Fitting a minibinder to a helical face of a RusA family nuclease

The surface this binder covers is mostly one helix and the loops around it, with charged side chains flanking a small nonpolar patch. It belongs to a RusA family crossover junction endodeoxyribonuclease from an unclassified Collinsella. No binder described here has been made or assayed, and all structures and binding effects are computed.

Target sequence: MDIRRLSGRAGIGRARAAAHPVGLPRRARADQGAVLMAGEWSAFLAMPVPTVTHNALEPFMRKGKPSIRKSDELKEAEDRIIARIIAKGVPDKPLGGALRLHVTWCFHVTGDHRQGEPHLTKPDTSNLLKTLEDCLTRCGVIGDDSFICSHDLTKGWSDPQGIYVRVECIGFDSGDGAATIGTGK

Starting 92-residue minibinder: MRRRRRIRLSREEKKRIVRFARRLGIDLSEEDLEKLKFPSKKAYLLLAVMLELSPEEVEELRRNLGRSKNPRVRSYFRQGERMYREVRRRRR

Structure prediction before any mutation:
């Protein structure tokens, strides 16, 4: 057996070696419900990627005093995210323990861009991150967004457009976050 | 199943439903909204989502939520779908 034959297949790298296309993972489907298993929740939120930031606030008067509230655009983005999280399905109990949040912002492919190409213009990957985390908490996917100790954020030109979200427990064996009450009374 | 109390929508929530329906060419009056008896906040949110979605996307929701093994999820979906059909009947 010739080892070079196994490694020498020329067709795979023929064009330009695209190391890691951005987008929905190959095994995920945009039209499926949430994937739910022990220590993990993932879903694809099929919607236009919101471009409003979590800081989109506006002044208003409350009982004669100036105050601050979320803009209608920010509230609408939250409503769309929350509804789609609910529509995909949430776990019976919120995920706890040490969590890693993966987010892929998938922008509709336009112009000269190609499927899977990194998205290199505004908005930043962080524009709605806190809003998304709050939505995940409010829907009961996670117990508290402070449990998220690691992020993997990506944005790219990828159809179908939307937000791919994956929450995983990263397996720290403290017994505190992963176990419900694991001890005696 | 126990009878549930009906929720009352805030003025802002009513404005959102009217706005979403208008994107589909449907004019809802305040009276129309009062006749829509929302059993829960989740039913309201599902209605809002369904009004934004294409028919194909609504069918995806039916597959994911209408066949959920969780009876609460199925119930919320049926509530939202009933309200969606009522709103769609008022198309102009």
């Amino acid at each position: 057996m010739d080892i070079r034959r196994l490694s020498g297949r020329a067709g795979i790298g023929r064009a330009r070696a695209a190391a890691h296309p951005v987008g929905l993972p190959r095994r995920a489907r945009a039209d499926q419900g949430a994937v739910l298993m022990a220590g993990e929740w993932s879903a694809f939120l099929a919607m236009p990627v919101p471009t409003v930031t979590h800081n989109a606030l506006e002044p208003f008067m409350r009982k004669g005093k100036p105050s601050i509230r979320k803009s209608d655009e920010l509230k609408e983005a939250e409503d769309r995210i929350i509804a789609r999280i609910i529509a995909k399905g949430v776990p019976d109990k919120p995920l706890g323990g040490a969590l890693r949040l993966h987010v892929t912002w998938c922008f509709h492919v336009t112009g000269d861009h190609r499927q899977g190409e990194p998205h290199l213009t505004k908005p930043d990957t962080s524009n709605l991150l806190k809003t998304l985390e709050d939505c995940l908490t409010r829907c009961g996917v996670i117990g508290d967004d402070s449990f998220i100790c690691s992020h993997d954020l990506t944005k790219g030109w990828s159809d179908p457009q939307g937000i791919y979200v994956r929450v995983e427990c990263i397996g720290f064996d403290s017994g505190d976050g992963a176990a419900t009450i694991g001890t005696g009374k | 199943m126990r009878r549930r109390r009906r929720i009352r929508l805030s003025r802002e929530e009513k404005k959102r439903i009217v706005r979403f329906a208008r994107r589909l060419g449907i004019d809802l009056s305040e009276e129309d909204l009062e006749k829509l008896k929302f059993p829960s906040k989740k039913a309201y949110l599902l209605l809002a989502v369904m009004l934004e979605l294409s028919p194909e996307e609504v069918e995806e929701l039916r597959r994911n939520l209408g066949r959920s093994k969780n009876p609460r999820v199925r119930s919320y979906f049926r509530q939202g779908e009933r309200m969606y059909r009522e709103v769609r009947r008022r198309r102009r």

At the start, R16 and R23 on binder helix 1 form salt bridges with target D79 and E76, respectively. On helix 3, V49 rests on target A83, and E52 pairs with target R80 and R84. On helix 4, E60 pairs with target K88, and L61 lies against target A87. Each step mutates the best design so far.

1. Together, R16->G, L53->Y, E57->Q and L61->G are predicted to weaken the interaction. The glycines remove the side chains that meet target D79 and A87, and may also loosen helices 1 and 4. The variant cannot be placed reliably on the target, and no single mutation can be blamed.

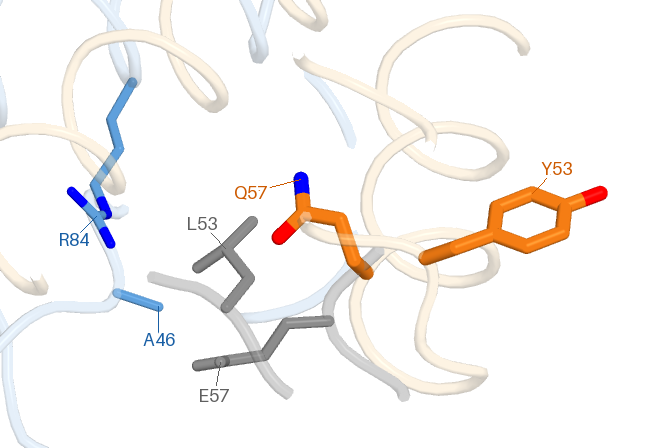
L53->Y and E57->Q laid onto the earlier pose near target A46 and R84, with old side chains gray, new ones orange and target residues blue. Only one of the repeated predictions is pictured each time, with dashes for its possible hydrogen bonds; a bond that most other predictions lack is treated as absent in the text.

2. For N64->F, the prediction is reduced binding. N64, on helix 4, only grazes target loop residues D31 to G33 and helix residues A87 and K88. A large ring may fit poorly at this largely polar edge, though its position is uncertain.

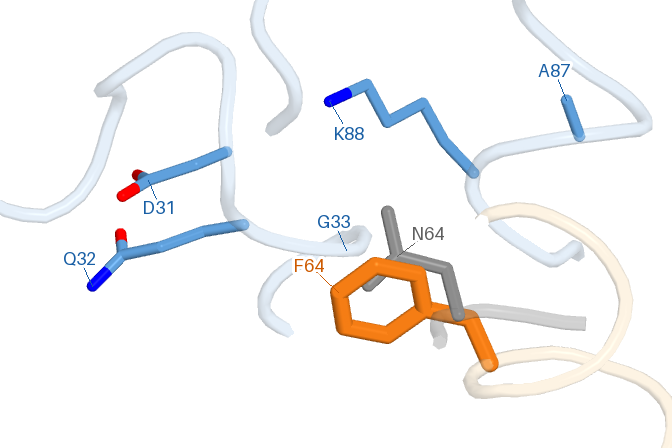
N64->F beside target D31, Q32, G33, A87 and K88.

3. Modelling places the combination of F20->L, L46->A, L61->Q and N64->D below the best design so far. Binder F20 and L46 have no lasting target contact here, so shrinking them may disturb the binder's own packing. Glutamine also puts a polar group where leucine meets target A87. Without a dependable pose, these remain possibilities.

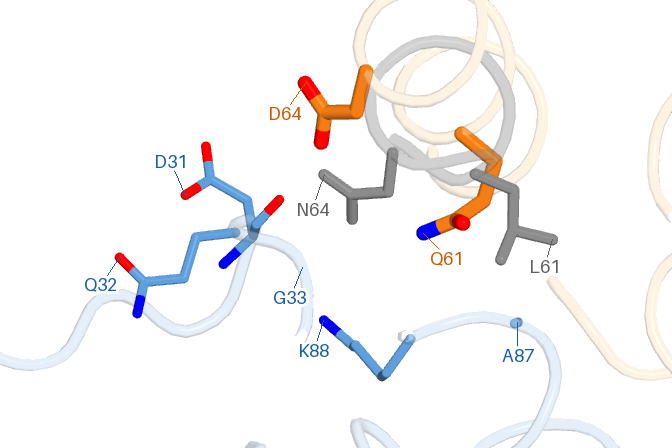
N64->D and L61->Q laid onto the earlier pose near target D31 to G33, A87 and K88.

4. With N64->I, predicted affinity falls, and no clear binding arrangement emerges. Isoleucine, like phenylalanine, lacks asparagine's hydrogen-bonding amide, which suggests that nonpolar bulk does not suit this position.

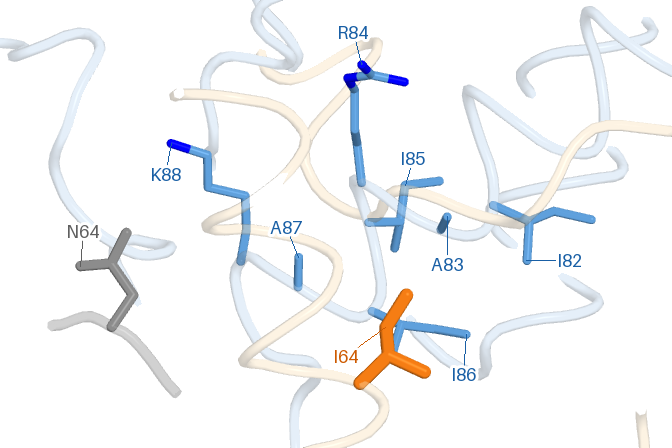
N64->I laid onto the earlier pose beside target I82 through K88.

5. The E60->P variant's affinity is estimated to be lower than that of the best design so far, still the starting sequence. Proline cannot keep the salt bridge to target K88 and may distort helix 4. Where this variant would sit is unclear.

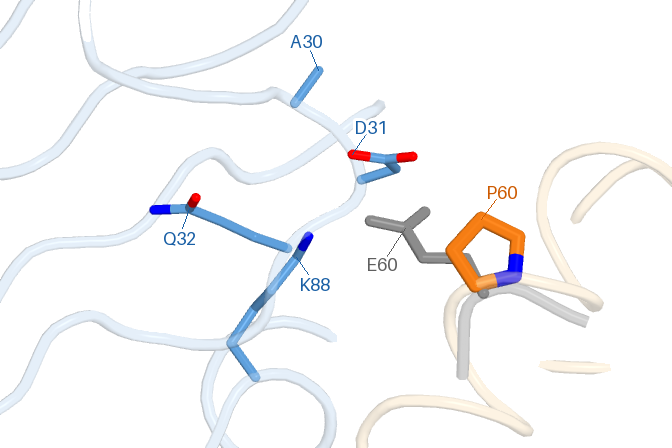
E60->P laid onto the earlier pose near target A30, D31, Q32 and K88.

6. The thing to know about L61->M is that it greatly strengthens the predicted interaction. Both side chains lie against target A87, so the contacts do not explain the gain, although flexible, unbranched methionine may settle there more easily. The mutation is carried forward.

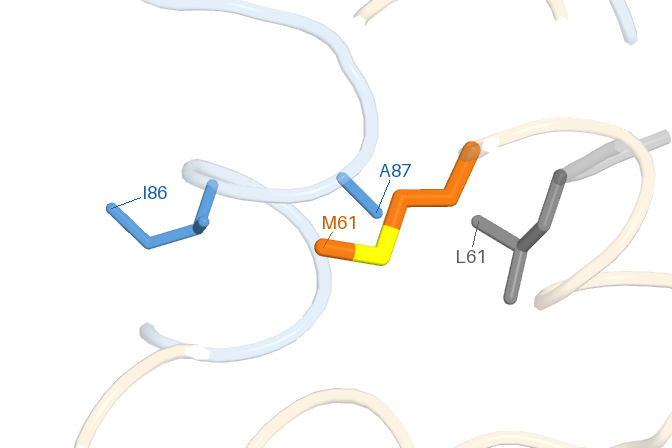
L61->M beside target I86 and A87.

7. For L65->H, the prediction is sharply reduced binding. L65, on helix 4, brushes target I86, A87 and G89. Histidine gains a hydrogen bond to the backbone of target I86, but binder N70 loses one to target D92. The new bond may not repay that loss and the cost of bringing a polar ring to a nonpolar patch.

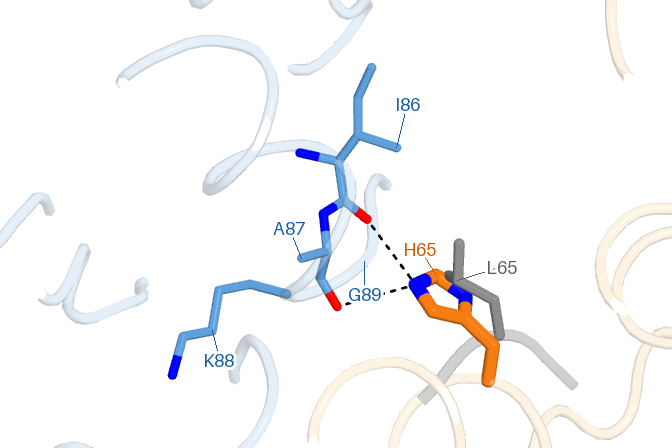
L65->H beside target I86 through G89.

8. Modelling puts E57->Y far below the best design so far. In that design, E57 on helix 4 forms a salt bridge with target R84, which neutral tyrosine cannot reproduce. The lost charge is a plausible cause, though the variant has no trustworthy pose.

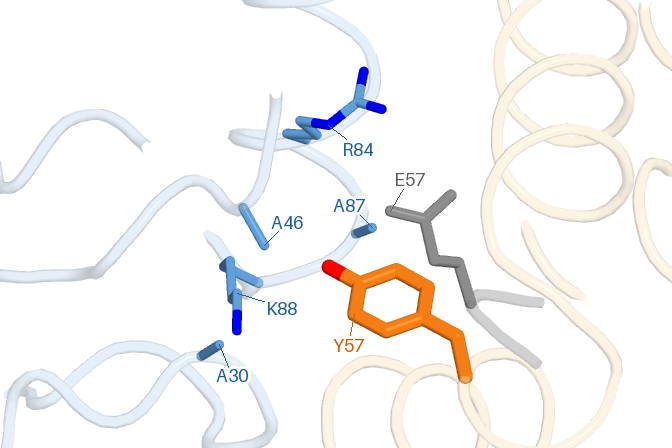
E57->Y near target A46, R84, A87 and K88.

9. With L53->F, predicted affinity falls steeply. L53, in the loop after helix 3, rests against target R84. Phenylalanine is also nonpolar, so its larger, stiffer shape may be the difficulty, but the complex is too uncertain to show a clash.

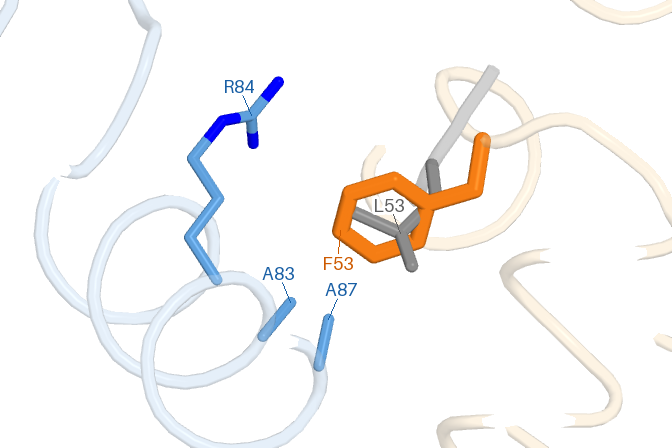
L53->F beside target A83, R84 and A87.

10. With R16->H, V49->L, E52->D and N64->Q, affinity is estimated to be much lower. All four alter existing contacts: binder R16 and E52 pair with target D79 and R84, V49 touches target A83 and I86, and N64 now hydrogen-bonds to the backbone of target A87. Even similar side chains differ in reach, which may spoil such contacts. No reliable pose or individual cause emerges.

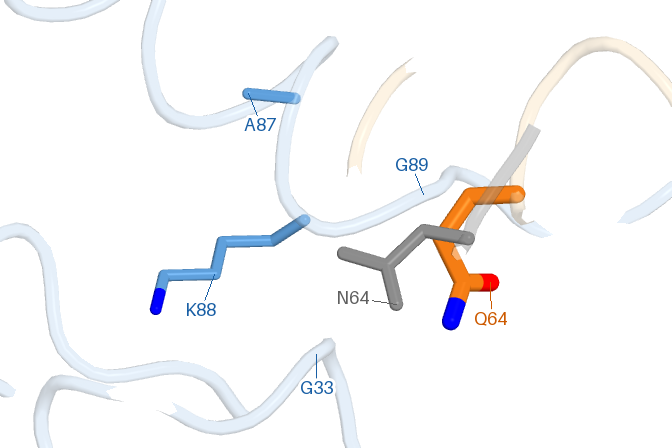
N64->Q near target G33, A87, K88 and G89.

11. The main point about K42->V, L45->Y, N64->E and P71->V is that together they greatly weaken the predicted interaction. Binder K42 and P71 make no consistent target contact. Tyrosine may crowd the spot where L45 meets target I86, and glutamate cannot donate a hydrogen bond as N64 can. The variant's placement is unresolved, and the effects cannot be separated.

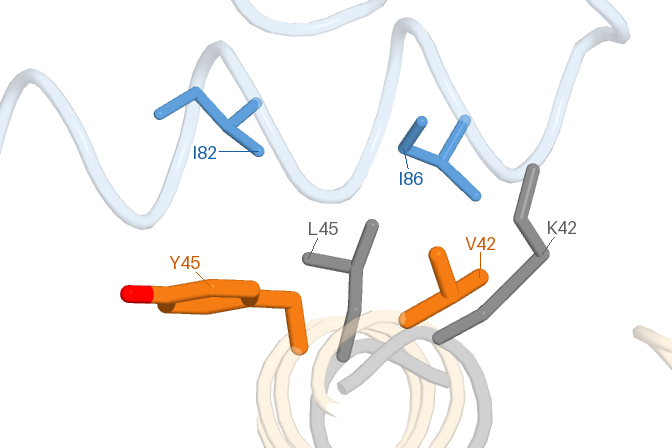
L45->Y and K42->V laid onto the earlier pose near target I82 and I86.

12. For S75->L, the prediction is enhanced binding. Neither side chain at this helix 5 position stays in touch with the target, but binder N64 gains packing against target K88. The benefit is probably indirect, perhaps because leucine favors a helix more than serine does. The mutation is kept alongside M61.

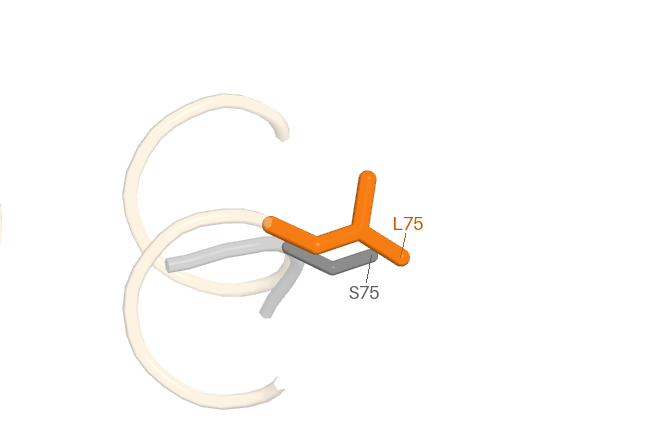
S75->L on the binder, with no target residue near enough to draw.

13. Modelling places F20->Y below the best design so far. F20, on helix 1, now lies against target D79, and tyrosine keeps that contact while adding a hydrogen bond. However, binder R23 comes close to the like charge of target R80, and binder L53 loses contact with target A83. These shifts may outweigh the new bond in this setting.

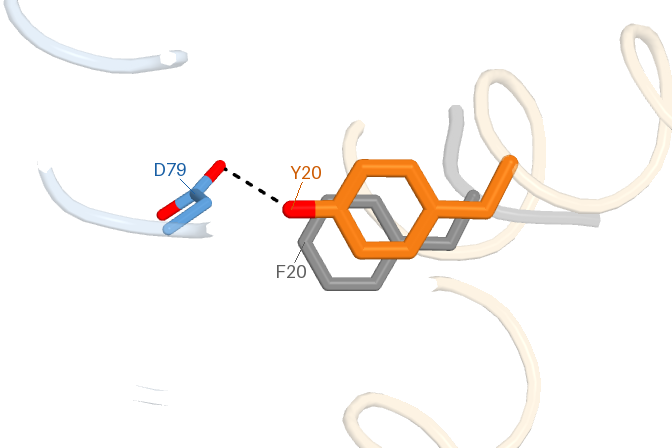
F20->Y beside target D79.

14. With the reversal M61->L, predicted affinity falls sharply. Leucine still touches target A87, but binder N70 loses its hydrogen bond to target D92. This agrees with step 6 and suggests that position 61 influences how neighboring parts of the binder sit.

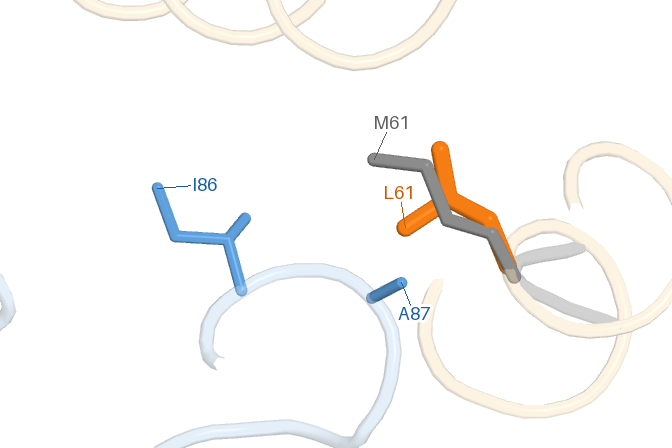
M61->L beside target I86 and A87.

15. With F20->Y, V49->A, E52->I and M61->L, affinity is estimated to be higher than that of the best design so far. I52 gives up glutamate's salt bridge to target R84 and lies across target D79, R80 and A83. The smaller A49 keeps target A83 but leaves I86, which binder L61 now reaches along with A87. Y20 hydrogen-bonds to target D79 and also touches E76. Binder E12 and R16 gain salt bridges to target R69 and D72, although R16 nears the positive target K75. Binder R19, L45 and E60 lose their respective contacts with target D79, I86 and D31. Two of these mutations are predicted to be unfavorable alone, so the changes on helix 3 may reseat the binder in a way that accommodates them. None can be credited separately, and all four are carried forward.

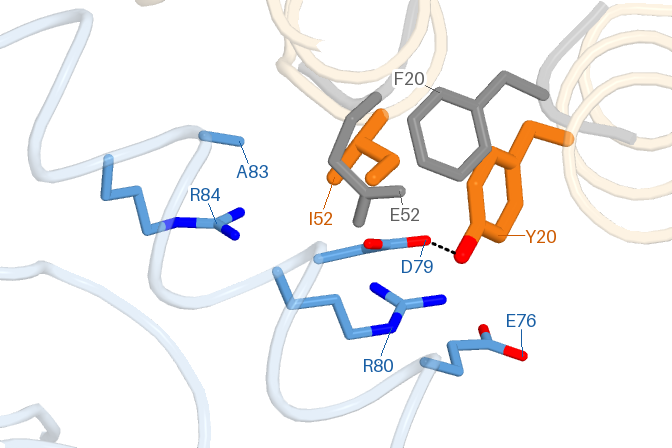
E52->I and F20->Y beside target E76, D79, R80, A83 and R84.

16. The thing to know about K42->F is that it leaves the predicted interaction about the same. Phenylalanine, on helix 3, reaches target I86, whereas lysine has no stable partner on the target. Binder L61 and L65 already touch that residue, so further coverage may add little. The mutation is not kept.

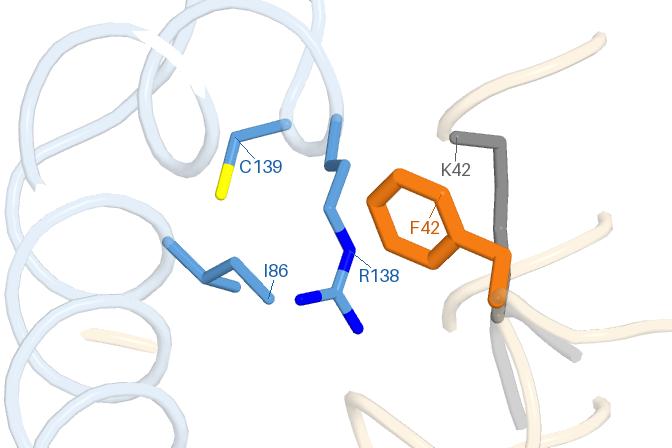
K42->F near target I86, R138 and C139.

The best design overall comes from step 15 and is predicted, with a confidently modelled interface, to bind far better than the start. Its net mutations are F20->Y, V49->A, E52->I and S75->L.

Final sequence: MRRRRRIRLSREEKKRIVRYARRLGIDLSEEDLEKLKFPSKKAYLLLAAMLILSPEEVEELRRNLGRSKNPRVRLYFRQGERMYREVRRRRR

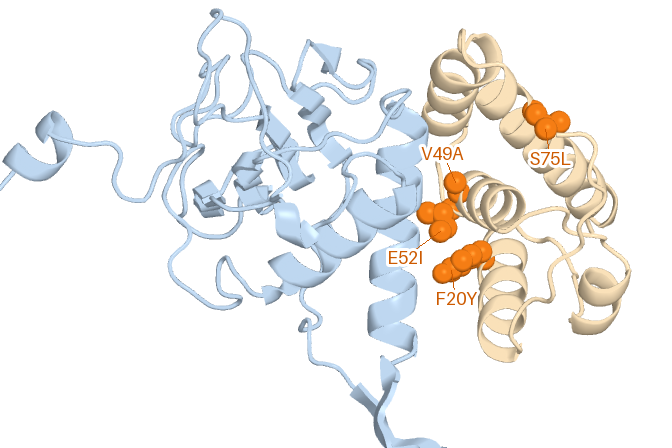
The whole final complex, with the target pale blue, the binder pale orange and side chains that differ from the start as orange spheres.

The predictions favor a binder that covers target I82, A83, I86 and A87 with aliphatic side chains, here L45, A49, I52, L53, L61 and L65. Around this patch they favor complementary charges: binder R16, R19 and R23 facing target D72, E76 and D79, and binder E12, E57 and E60 facing target R69, R84 and K88. Asparagine is preferred at binder position 64, where it bonds to the target backbone, and leucine at 75, outside the interface.

Some preferences depend on context. With binder V49 and E52, the predictions favor F20 and M61, while Y20 and L61 do well as a set with A49 and I52. The predictions argue against aromatic rings at binder positions 53 and 57, nonpolar bulk at 64, proline at 60 and histidine at 65, and against assuming that one more contact means higher predicted affinity.